# Fitting a nanobody to fungal nuclear transport factor 2

How does a binder grip a surface that mixes oily and polar groups? At this site on fungal nuclear transport factor 2, aromatic and aliphatic side chains lie among amides and exposed backbone. Covering nonpolar groups is generally favorable, but polar groups need new partners when they lose their water.

Target sequence: MEQVAQQFTDYYYTTFDADRSQLAALYRPQSMLTFEGAQTQGAQAIVEKLASLPFQKVQHKVDTRDAQPTGDGQALVVLVTGMLLVDDGQNPLKFSQSFTLLPENGSFYVFNDIFRLNYG

Starting nanobody (VHH): QVQLQESGGGLVQPGGSLRLSCAASGFTFSDYNMSWVRQAPGEGREWVSFIIKNSDDTYYADSVKGRFTIARDNVKNTLYLLMDSLKSDDTAVYYCAKSKNVVNPGEEAYWGQGTQVTVSS

Structure prediction before any mutation:
């Protein structure tokens, strides 16, 4: 499961930082995003939410990544902590993000996605 | 050029066993996640199992969990599916496929010709 989590987070953040509108393929109609407490459901709505975030340039750096099985043992919960650079800012923002990944058609999709900035 | 060649299918009775093979060429086999997908007559394609590059972690559809075993041999560039306790519902053409990522599978880049598995009494 560690390789699944690594391959997923590498793709997710590389794609997010390059063109986050392309993340729609990772979500399904039943997927839910909670971004700083605001809930959004559905692949198109989630990507519209991410595209609307108020920054032009973003760079994620993953500091830690943990994965555990959930559900029937093939679903994965992935917890990421790291830093986010927005619009060439000098002070990185710390974040935590949790993904629930479900297997489908020889791959995984994002069922749940929870993102929090870590103040402090 | 990429080639995936499935073999090992055949006619078997319920409860029987088969071992499928997929010979791969034209790409660096060990750099890819590999999967088995099947298609029964008149139905869409159903994923069966996949195996992750580097770690060889394995995942199975609920319909085959506990009965099928996926394996890979990176020296021989060959993917395997060991099928035990076969049922009539397992009758299908079985294909192997490669992927770069564990997400966004719409780019399952290449499928072979498939090998027919028929389970009947």
């Amino acid at each position: 499961m560690e390789q699944v989590a690594q391959q997923f987070t590498d793709y997710y953040y590389t794609t997010f930082d390059a063109d986050r509108s392309q993340l729609a393929a990772l979500y399904r109609p039943q997927s839910m995003l909670t971004f700083e407490g605001a809930q959004t459901q559905g692949a198109q709505a989630i990507v519209e939410k991410l595209a609307s975030l108020p920054f032009q340039k973003v760079q994620h750096k993953v500091d830690t990544r943990d994965a555990q099985p959930t559900g029937d043992g093939q679903a994965l919960v992935v917890l990421v902590t790291g830093m986010l650079l927005v619009d060439d800012g000098q002070n990185p923002l710390k974040f935590s993000q949790s993904f629930t990944l479900l297997p489908e058609n020889g791959s995984f999709y994002v069922f749940n996605d929870i993102f929090r900035l870590n103040y402090g | 050029q990429v080639q995936l060649q499935e073999s090992g299918g055949g006619l078997v009775q319920p409860g029987g066993s088969l071992r499928l093979s997929c010979a791969a060429s034209g790409f660096t086999f060990s750099d890819y996640n590999m999967s088995w997908v099947r298609q029964a007559p008149g139905e869409g394609r159903e994923w069966v199992s996949f195996i992750i590059k580097n770690s060889d972690d394995t995942y199975y559809a609920d319909s085959v969990k506990g009965r099928f075993t996926i394996a890979r041999d990176n020296v021989k560039n060959t993917l395997y599916l060991l099928m035990d306790s076969l049922k009539s519902d397992d009758t299908a053409v079985y294909y192997c496929a490669k992927s770069k990522n564990v997400v966004n599978p719409g780019e399952e880049a290449y499928w072979g010709q498939g090998t027919q598995v028929t389970v009947s009494s």

Numbering runs sequentially along each chain, without an antibody scheme. All structures and binding effects here are model predictions, and experiments might show otherwise.

At the start, the binder's CDR2 loop lies against target Gln3, Val4 and Phe108, while its CDR3 loop reaches target Phe8, Tyr11 and Ser107. Each variant is made from the baseline, the best design so far, and compared with it.

## CDR3 beside the target's helix and strand

How would phenylalanine in place of Pro105 change the binder's engagement with the target?

Prediction: It strengthens engagement. The CDR3 proline rests against target Ser107, whereas the phenylalanine lies against target Gly106 and hydrogen-bonds to Ser107 through its backbone. Binder Asn104 also gains a backbone bond to that serine, though binder Val103 leaves target Phe108. Removing proline's constraint may help the loop meet the strand. This variant becomes the baseline.

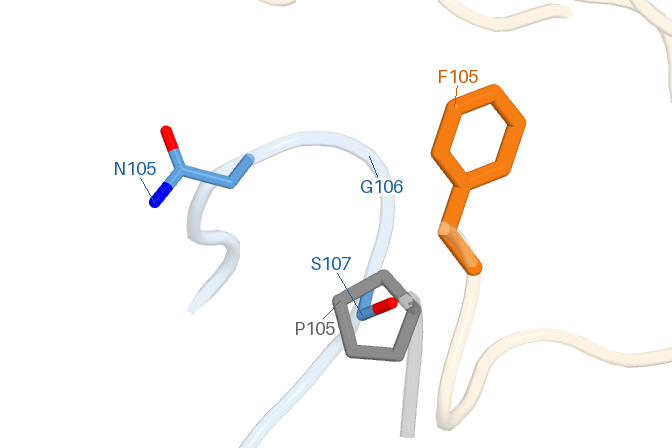
Phenylalanine in place of binder Pro105, with the old side chain gray, the new one orange, and target Asn105, Gly106 and Ser107 blue. The close-ups each come from a single predicted structure, whose polar contacts are dashed; only those that persist from model to model count as bonds in the text.

Is the combination of aspartate in place of Asn101, isoleucine in place of Val102 and threonine in place of Asn104 in CDR3 enhancing, neutral or detrimental for affinity?

Prediction: Strongly detrimental, with no reliable binding arrangement. In the baseline, binder Val102 nestles among target Val4, Gln7, Phe8 and Phe108 and pairs backbones with the last. Binder Asn104 hydrogen-bonds to target Tyr11 and Ser107, while binder Asn101 only grazes the helix. The loss cannot be assigned to any one mutation.

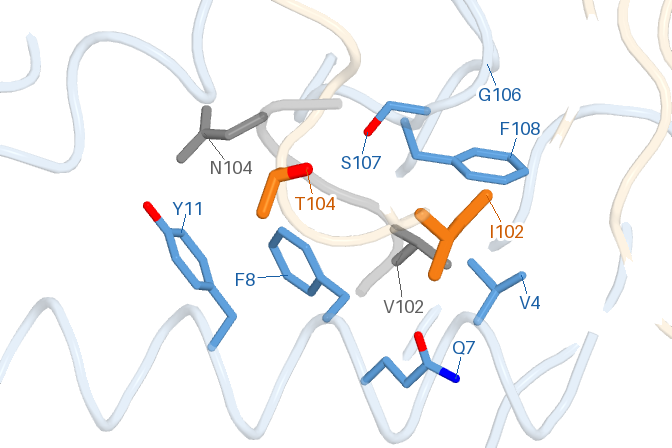
Isoleucine in place of binder Val102 and threonine in place of Asn104, near target Phe8, Tyr11 and Phe108.

## CDR2 and CDR3 across the site

Assuming a binder were built with glycine in place of Lys53, proline in place of Glu107 and proline in place of Glu108, would it beat the baseline?

Prediction: Most likely, yes. In CDR2, Lys53 only brushes target Gln3 and Gln7, whereas glycine makes a backbone hydrogen bond to Gln3. Neither CDR3 glutamate has a lasting contact, but Pro108 settles against target Asn105 and Pro107 skims it.

The binder also shifts. Its Trp47 trades target Gly106 for Pro103 and Glu104, and its Phe50 gains target Pro103. Its Asn33 loses a hydrogen bond to target Gln7, and its Ile52 leaves target Gln3. No mutation can take sole credit, and all three carry forward.

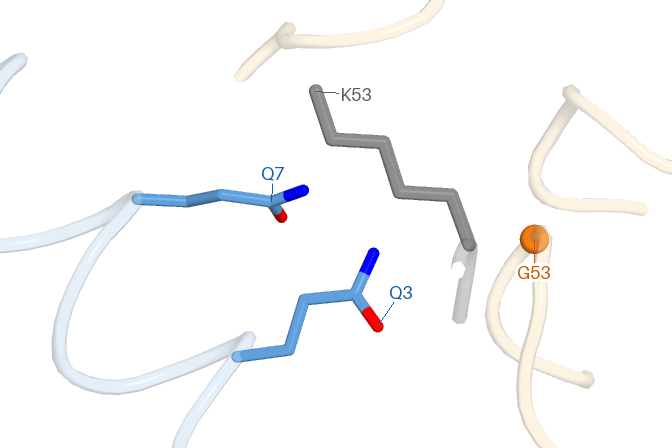
Glycine in place of binder Lys53, near target Gln3 and Gln7.

Does leucine in place of Pro108 strengthen the binder's hold?

Prediction: No, binding gets much weaker. The proline leans on target Asn105, and with leucine no dependable complex emerges. Both side chains are nonpolar, so proline's compact ring or its restraint on CDR3 probably matters.

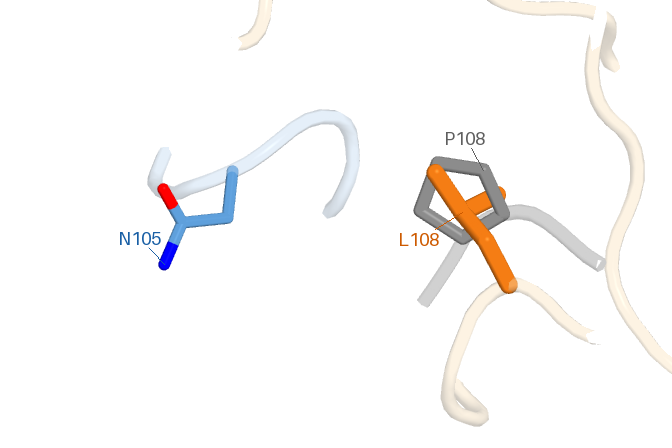
Leucine in place of binder Pro108, beside target Asn105.

Does a binder with threonine in place of Phe105 gain or lose affinity, and why?

Prediction: Neither; affinity is roughly conserved. In the shifted baseline, Phe105 touches target Gln7, Phe8, Tyr11 and Phe108, of which threonine keeps only Tyr11. New contacts may compensate: binder Asn33 hydrogen-bonds to the backbone of target Gly106, and binder Lys65 meets target Gln74. The baseline keeps phenylalanine.

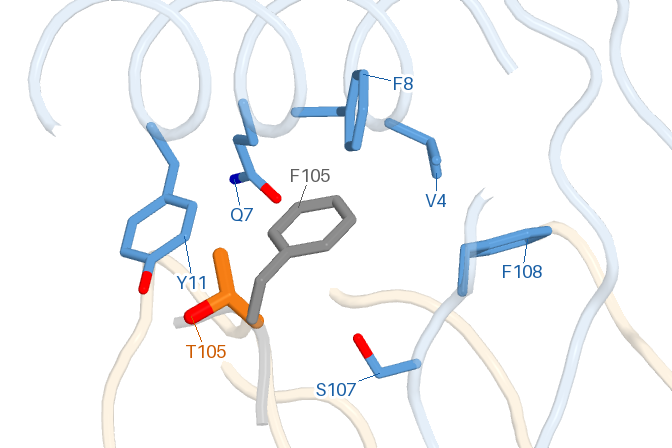
Threonine in place of binder Phe105, near target Gln7, Phe8, Tyr11 and Phe108.

What does glutamate in place of Phe105 do to the binder's affinity?

Prediction: Lowers it. Glutamate holds none of the ring's contacts, and the binder moves, bringing its Val102 onto target Val4 and Gln7 but taking its Pro108 off target Asn105. Since neutral threonine is tolerated, the likely difficulty is placing a charge against an aromatic patch.

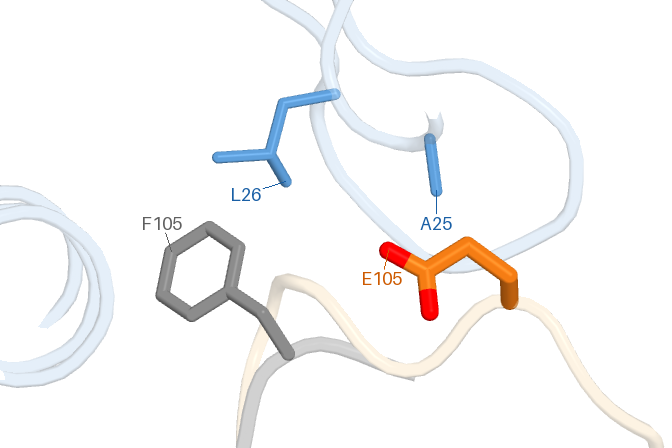
Glutamate in place of binder Phe105, with the old binder laid onto the new pose near target Ala25 and Leu26.

## The CDR2 face

How would methionine in place of Phe50, isoleucine in place of Asp57 and histidine in place of Tyr59 change the binder's engagement?

Prediction: They weaken it greatly, leaving no credible pose. In the baseline, Phe50 covers target Pro103, Gly106, Ser107 and Phe108. Binder Tyr59 meets target Gln74, Pro103 and Phe108, and binder Asp57 hydrogen-bonds to the backbone of target Met1. Two aromatic contacts and a polar anchor change together, so their effects cannot be separated.

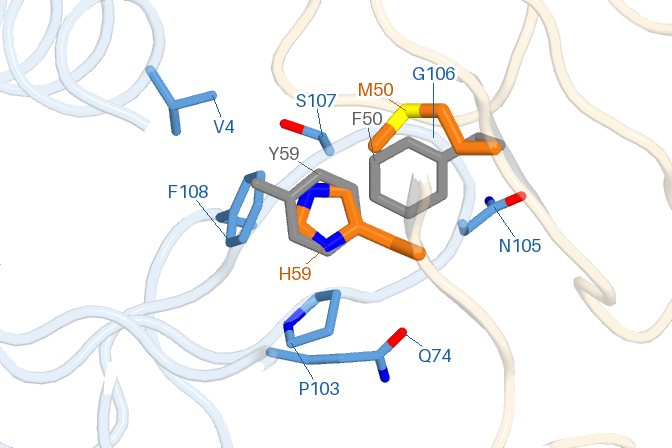
Methionine in place of binder Phe50 and histidine in place of Tyr59, laid onto the earlier pose near target Gln74, Pro103 and Phe108.

## Around the three binding loops

How should valine in place of Phe29 in CDR1 be classified for affinity: enhancing, neutral or detrimental?

Prediction: Enhancing. Neither residue stays in touch with the target, so contacts do not explain the gain. An indirect effect on loop shape is possible. Val29 joins the baseline.

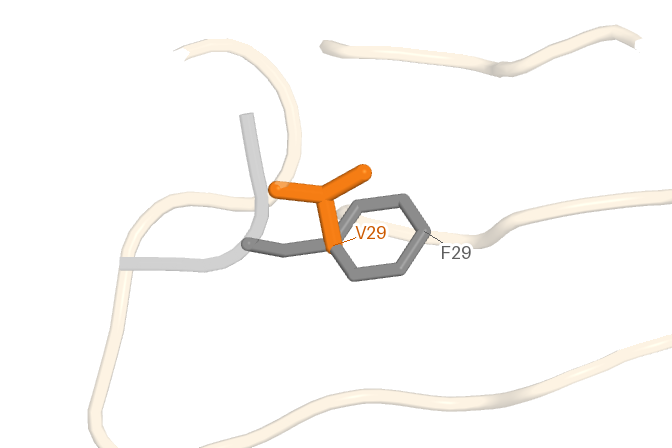
Valine in place of binder Phe29, with no target residue close enough to draw.

If a binder with aspartate in place of Asn104 were built, would it outperform the baseline?

Prediction: Probably not; they would be about even. This CDR3 asparagine now only grazes target Gln7. Aspartate makes a backbone hydrogen bond to target Ser107, and binder Asn33 gains one to the backbone of target Gly106. Such bonds replace bonds to water, which may explain the lack of benefit. Asn104 stays.

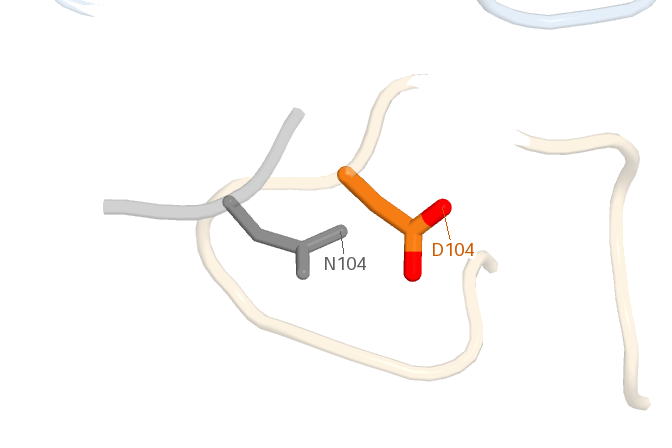
Aspartate in place of binder Asn104, with no target residue near enough to show.

Do proline in place of Tyr59, asparagine in place of Gly106 and aspartate in place of Pro107 together strengthen the binder's hold?

Prediction: No, binding gets far weaker, and the binder cannot be placed reliably. Its Tyr59 otherwise rests on target Gln74, Pro103 and Phe108, its Gly106 hydrogen-bonds to target Ser107, and its Pro107 makes only glancing contact. Losing the aromatic ring or altering either loop's backbone could be responsible.

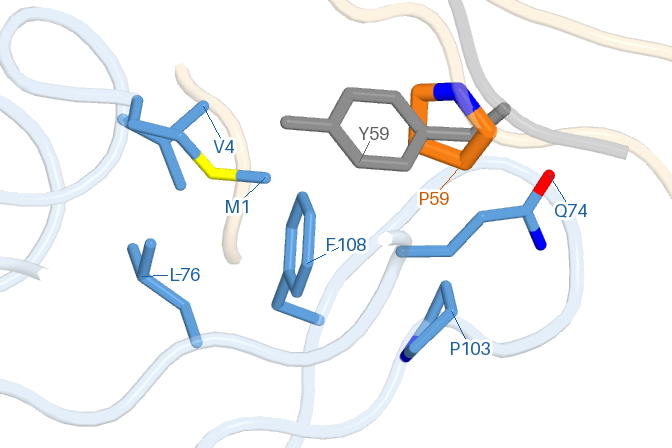
Proline in place of binder Tyr59, near target Gln74, Pro103 and Phe108.

## CDR2 against the target's strand turn

Is affinity gained or lost with asparagine in place of Phe50 in the binder, and why?

Prediction: It is lost, by a wide margin, and no trustworthy pose remains. The phenyl ring spans target Pro103, Gly106, Ser107 and Phe108. A small polar amide presumably cannot reproduce that fit.

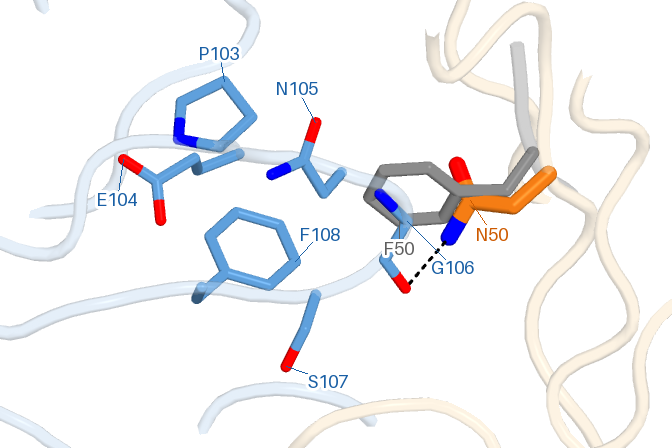
Asparagine in place of binder Phe50, facing target Pro103 through Phe108.

What does leucine in place of Phe50 do to the binder's affinity?

Prediction: Lowers it sharply. Of the ring's partners, leucine retains only target Gly106. Binder Trp47 also reaches that glycine, but binder Pro108 loses target Asn105. Hydrophobicity alone seems insufficient, as a branched chain lacks the ring's broad, flat face.

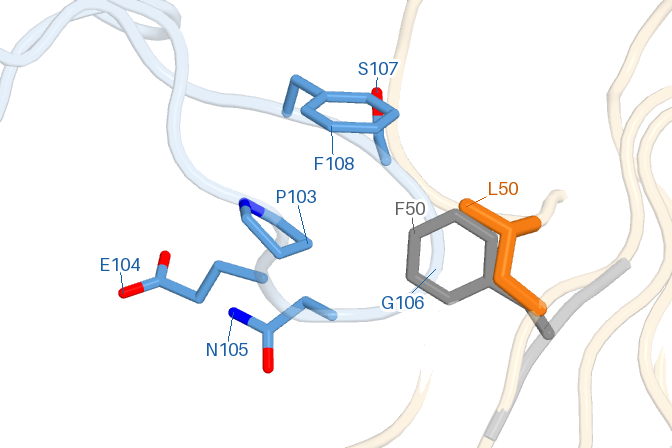
Leucine in place of binder Phe50, facing target Pro103 through Phe108.

How would serine in place of Phe50 change the binder's engagement?

Prediction: It weakens engagement severely, with no convincing complex. Serine is probably too short and too polar to bridge target Pro103 and Phe108 as phenylalanine does.

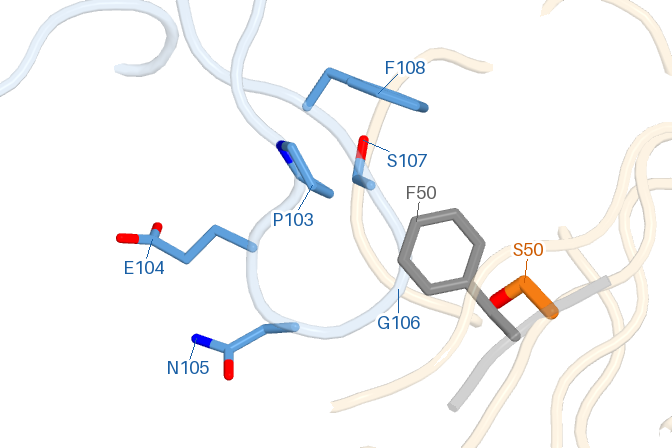
Serine in place of binder Phe50, facing target Pro103 through Phe108.

## CDR1 and the helix side of CDR2

Is isoleucine in place of Ser30 in the binder enhancing, neutral or detrimental for affinity?

Prediction: Neutral. Neither side chain at this CDR1 position makes a persistent target contact, so the added nonpolar bulk apparently has nothing to cover. The baseline keeps serine.

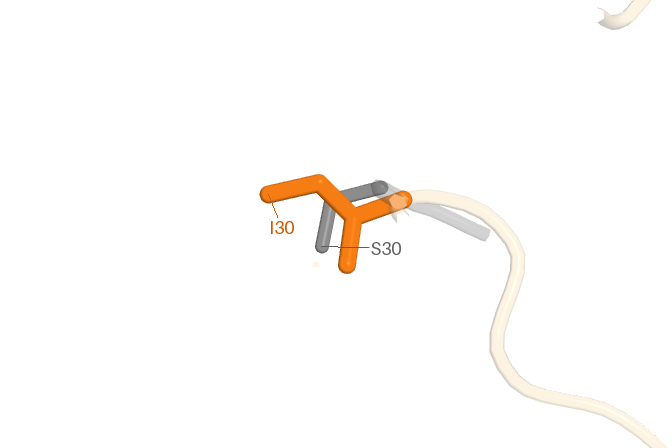
Isoleucine in place of binder Ser30, with no target residue close enough to draw.

Assuming a binder with proline in place of Gly53 were built, would it beat the baseline?

Prediction: Probably not; it would fall far short. The backbone hydrogen bond to target Gln3 survives, and binder Asn33 and Asn104 gain bonds to target Gly106 and Ser107, respectively, while binder Phe105 loses target Phe108. These changes hardly explain so large a drop. Proline may strain a turn that glycine accommodates easily.

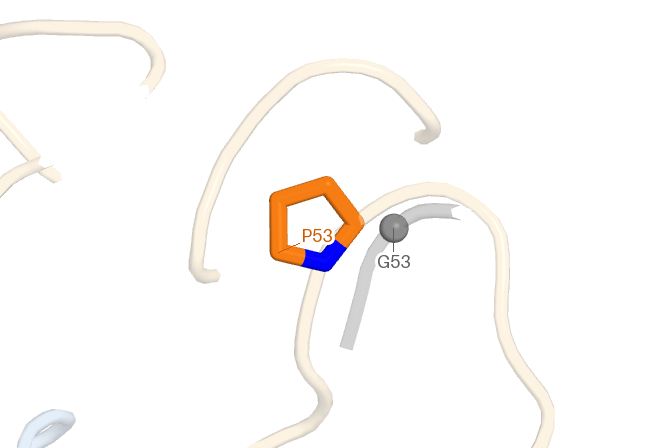
Proline in place of binder Gly53, with no target residue drawn.

## Along the target's strand

Does alanine in place of Gly106 in the binder strengthen binding?

Prediction: No, binding gets weaker. The CDR3 glycine's backbone hydrogen bond to target Ser107 dwindles to a faint touch. The added methyl group may obstruct close approach or favor a different backbone shape.

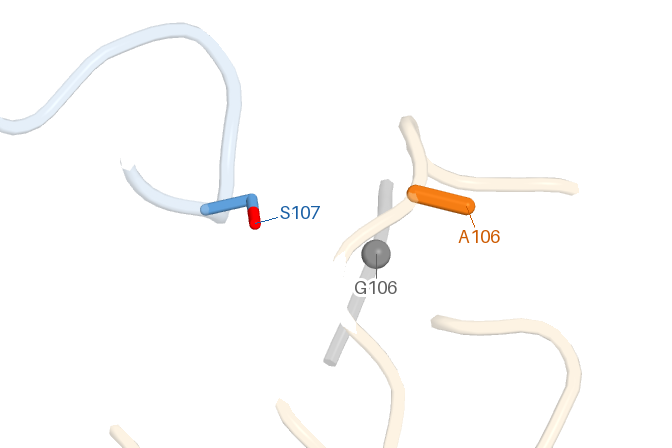
Alanine in place of binder Gly106, beside target Ser107.

Does a binder with tyrosine in place of Phe50 gain or lose affinity, and why?

Prediction: It loses a great deal, and its position on the target becomes uncertain. Tyrosine adds only a hydroxyl to the ring that covers target Pro103, Gly106, Ser107 and Phe108. That suggests a snug space with no room or hydrogen-bonding partner for the extra group.

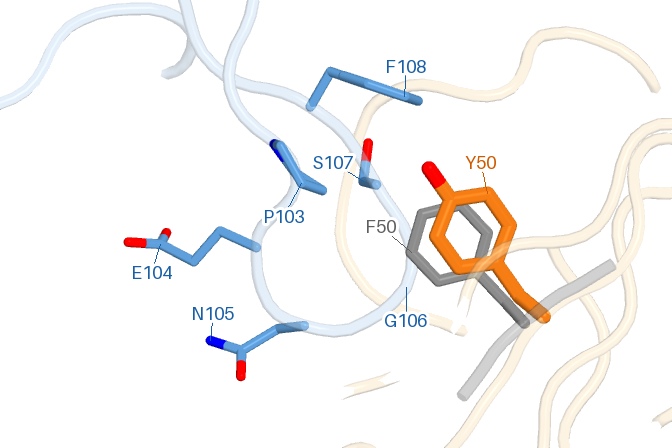
Tyrosine in place of binder Phe50, facing target Pro103 through Phe108.

## The whole interface

The best design overall: QVQLQESGGGLVQPGGSLRLSCAASGFTVSDYNMSWVRQAPGEGREWVSFIIGNSDDTYYADSVKGRFTIARDNVKNTLYLLMDSLKSDDTAVYYCAKSKNVVNFGPPAYWGQGTQVTVSS

It carries the new residues Val29, Gly53, Phe105, Pro107 and Pro108. It is predicted to bind far better than the starting nanobody, with moderate confidence in the modelled interface.

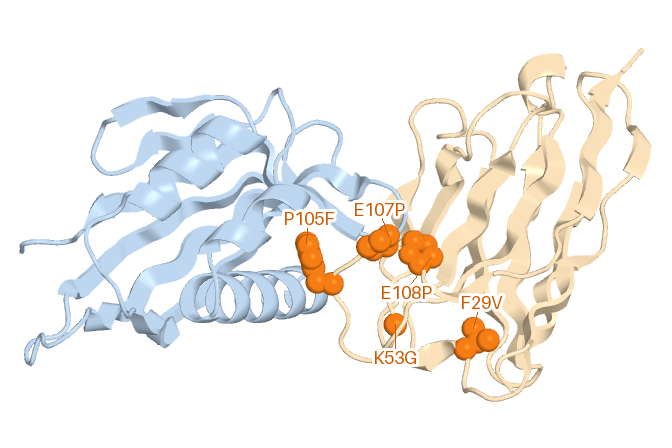
The final complex, with the target pale blue, the binder pale orange and side chains that differ from the start as orange spheres.

What does this target want from a binder? The predictions favor phenylalanine at binder position 50, against target Pro103 and Phe108. Small polar residues, leucine and even tyrosine fare much worse there. Binder Trp47 and Tyr59 extend that aromatic surface, while Asp57 hydrogen-bonds to target Met1 and binder Lys65 forms a salt bridge with target Asp72, although no variant tests these individually.

In CDR3, the predictions favor an uncharged residue at position 105. Phenylalanine there ends up against target Gln7, Phe8, Tyr11, Leu26 and Phe108, yet threonine does about as well; glutamate is the one to avoid. Away from the interface, valine is preferred to phenylalanine at binder position 29.

Backbone shape appears to matter too. The predictions favor glycine at binder positions 53 and 106, bonding to target Gln3 and Ser107, and proline at binder position 108, against target Asn105. They argue against proline at 53, alanine at 106 and leucine at 108.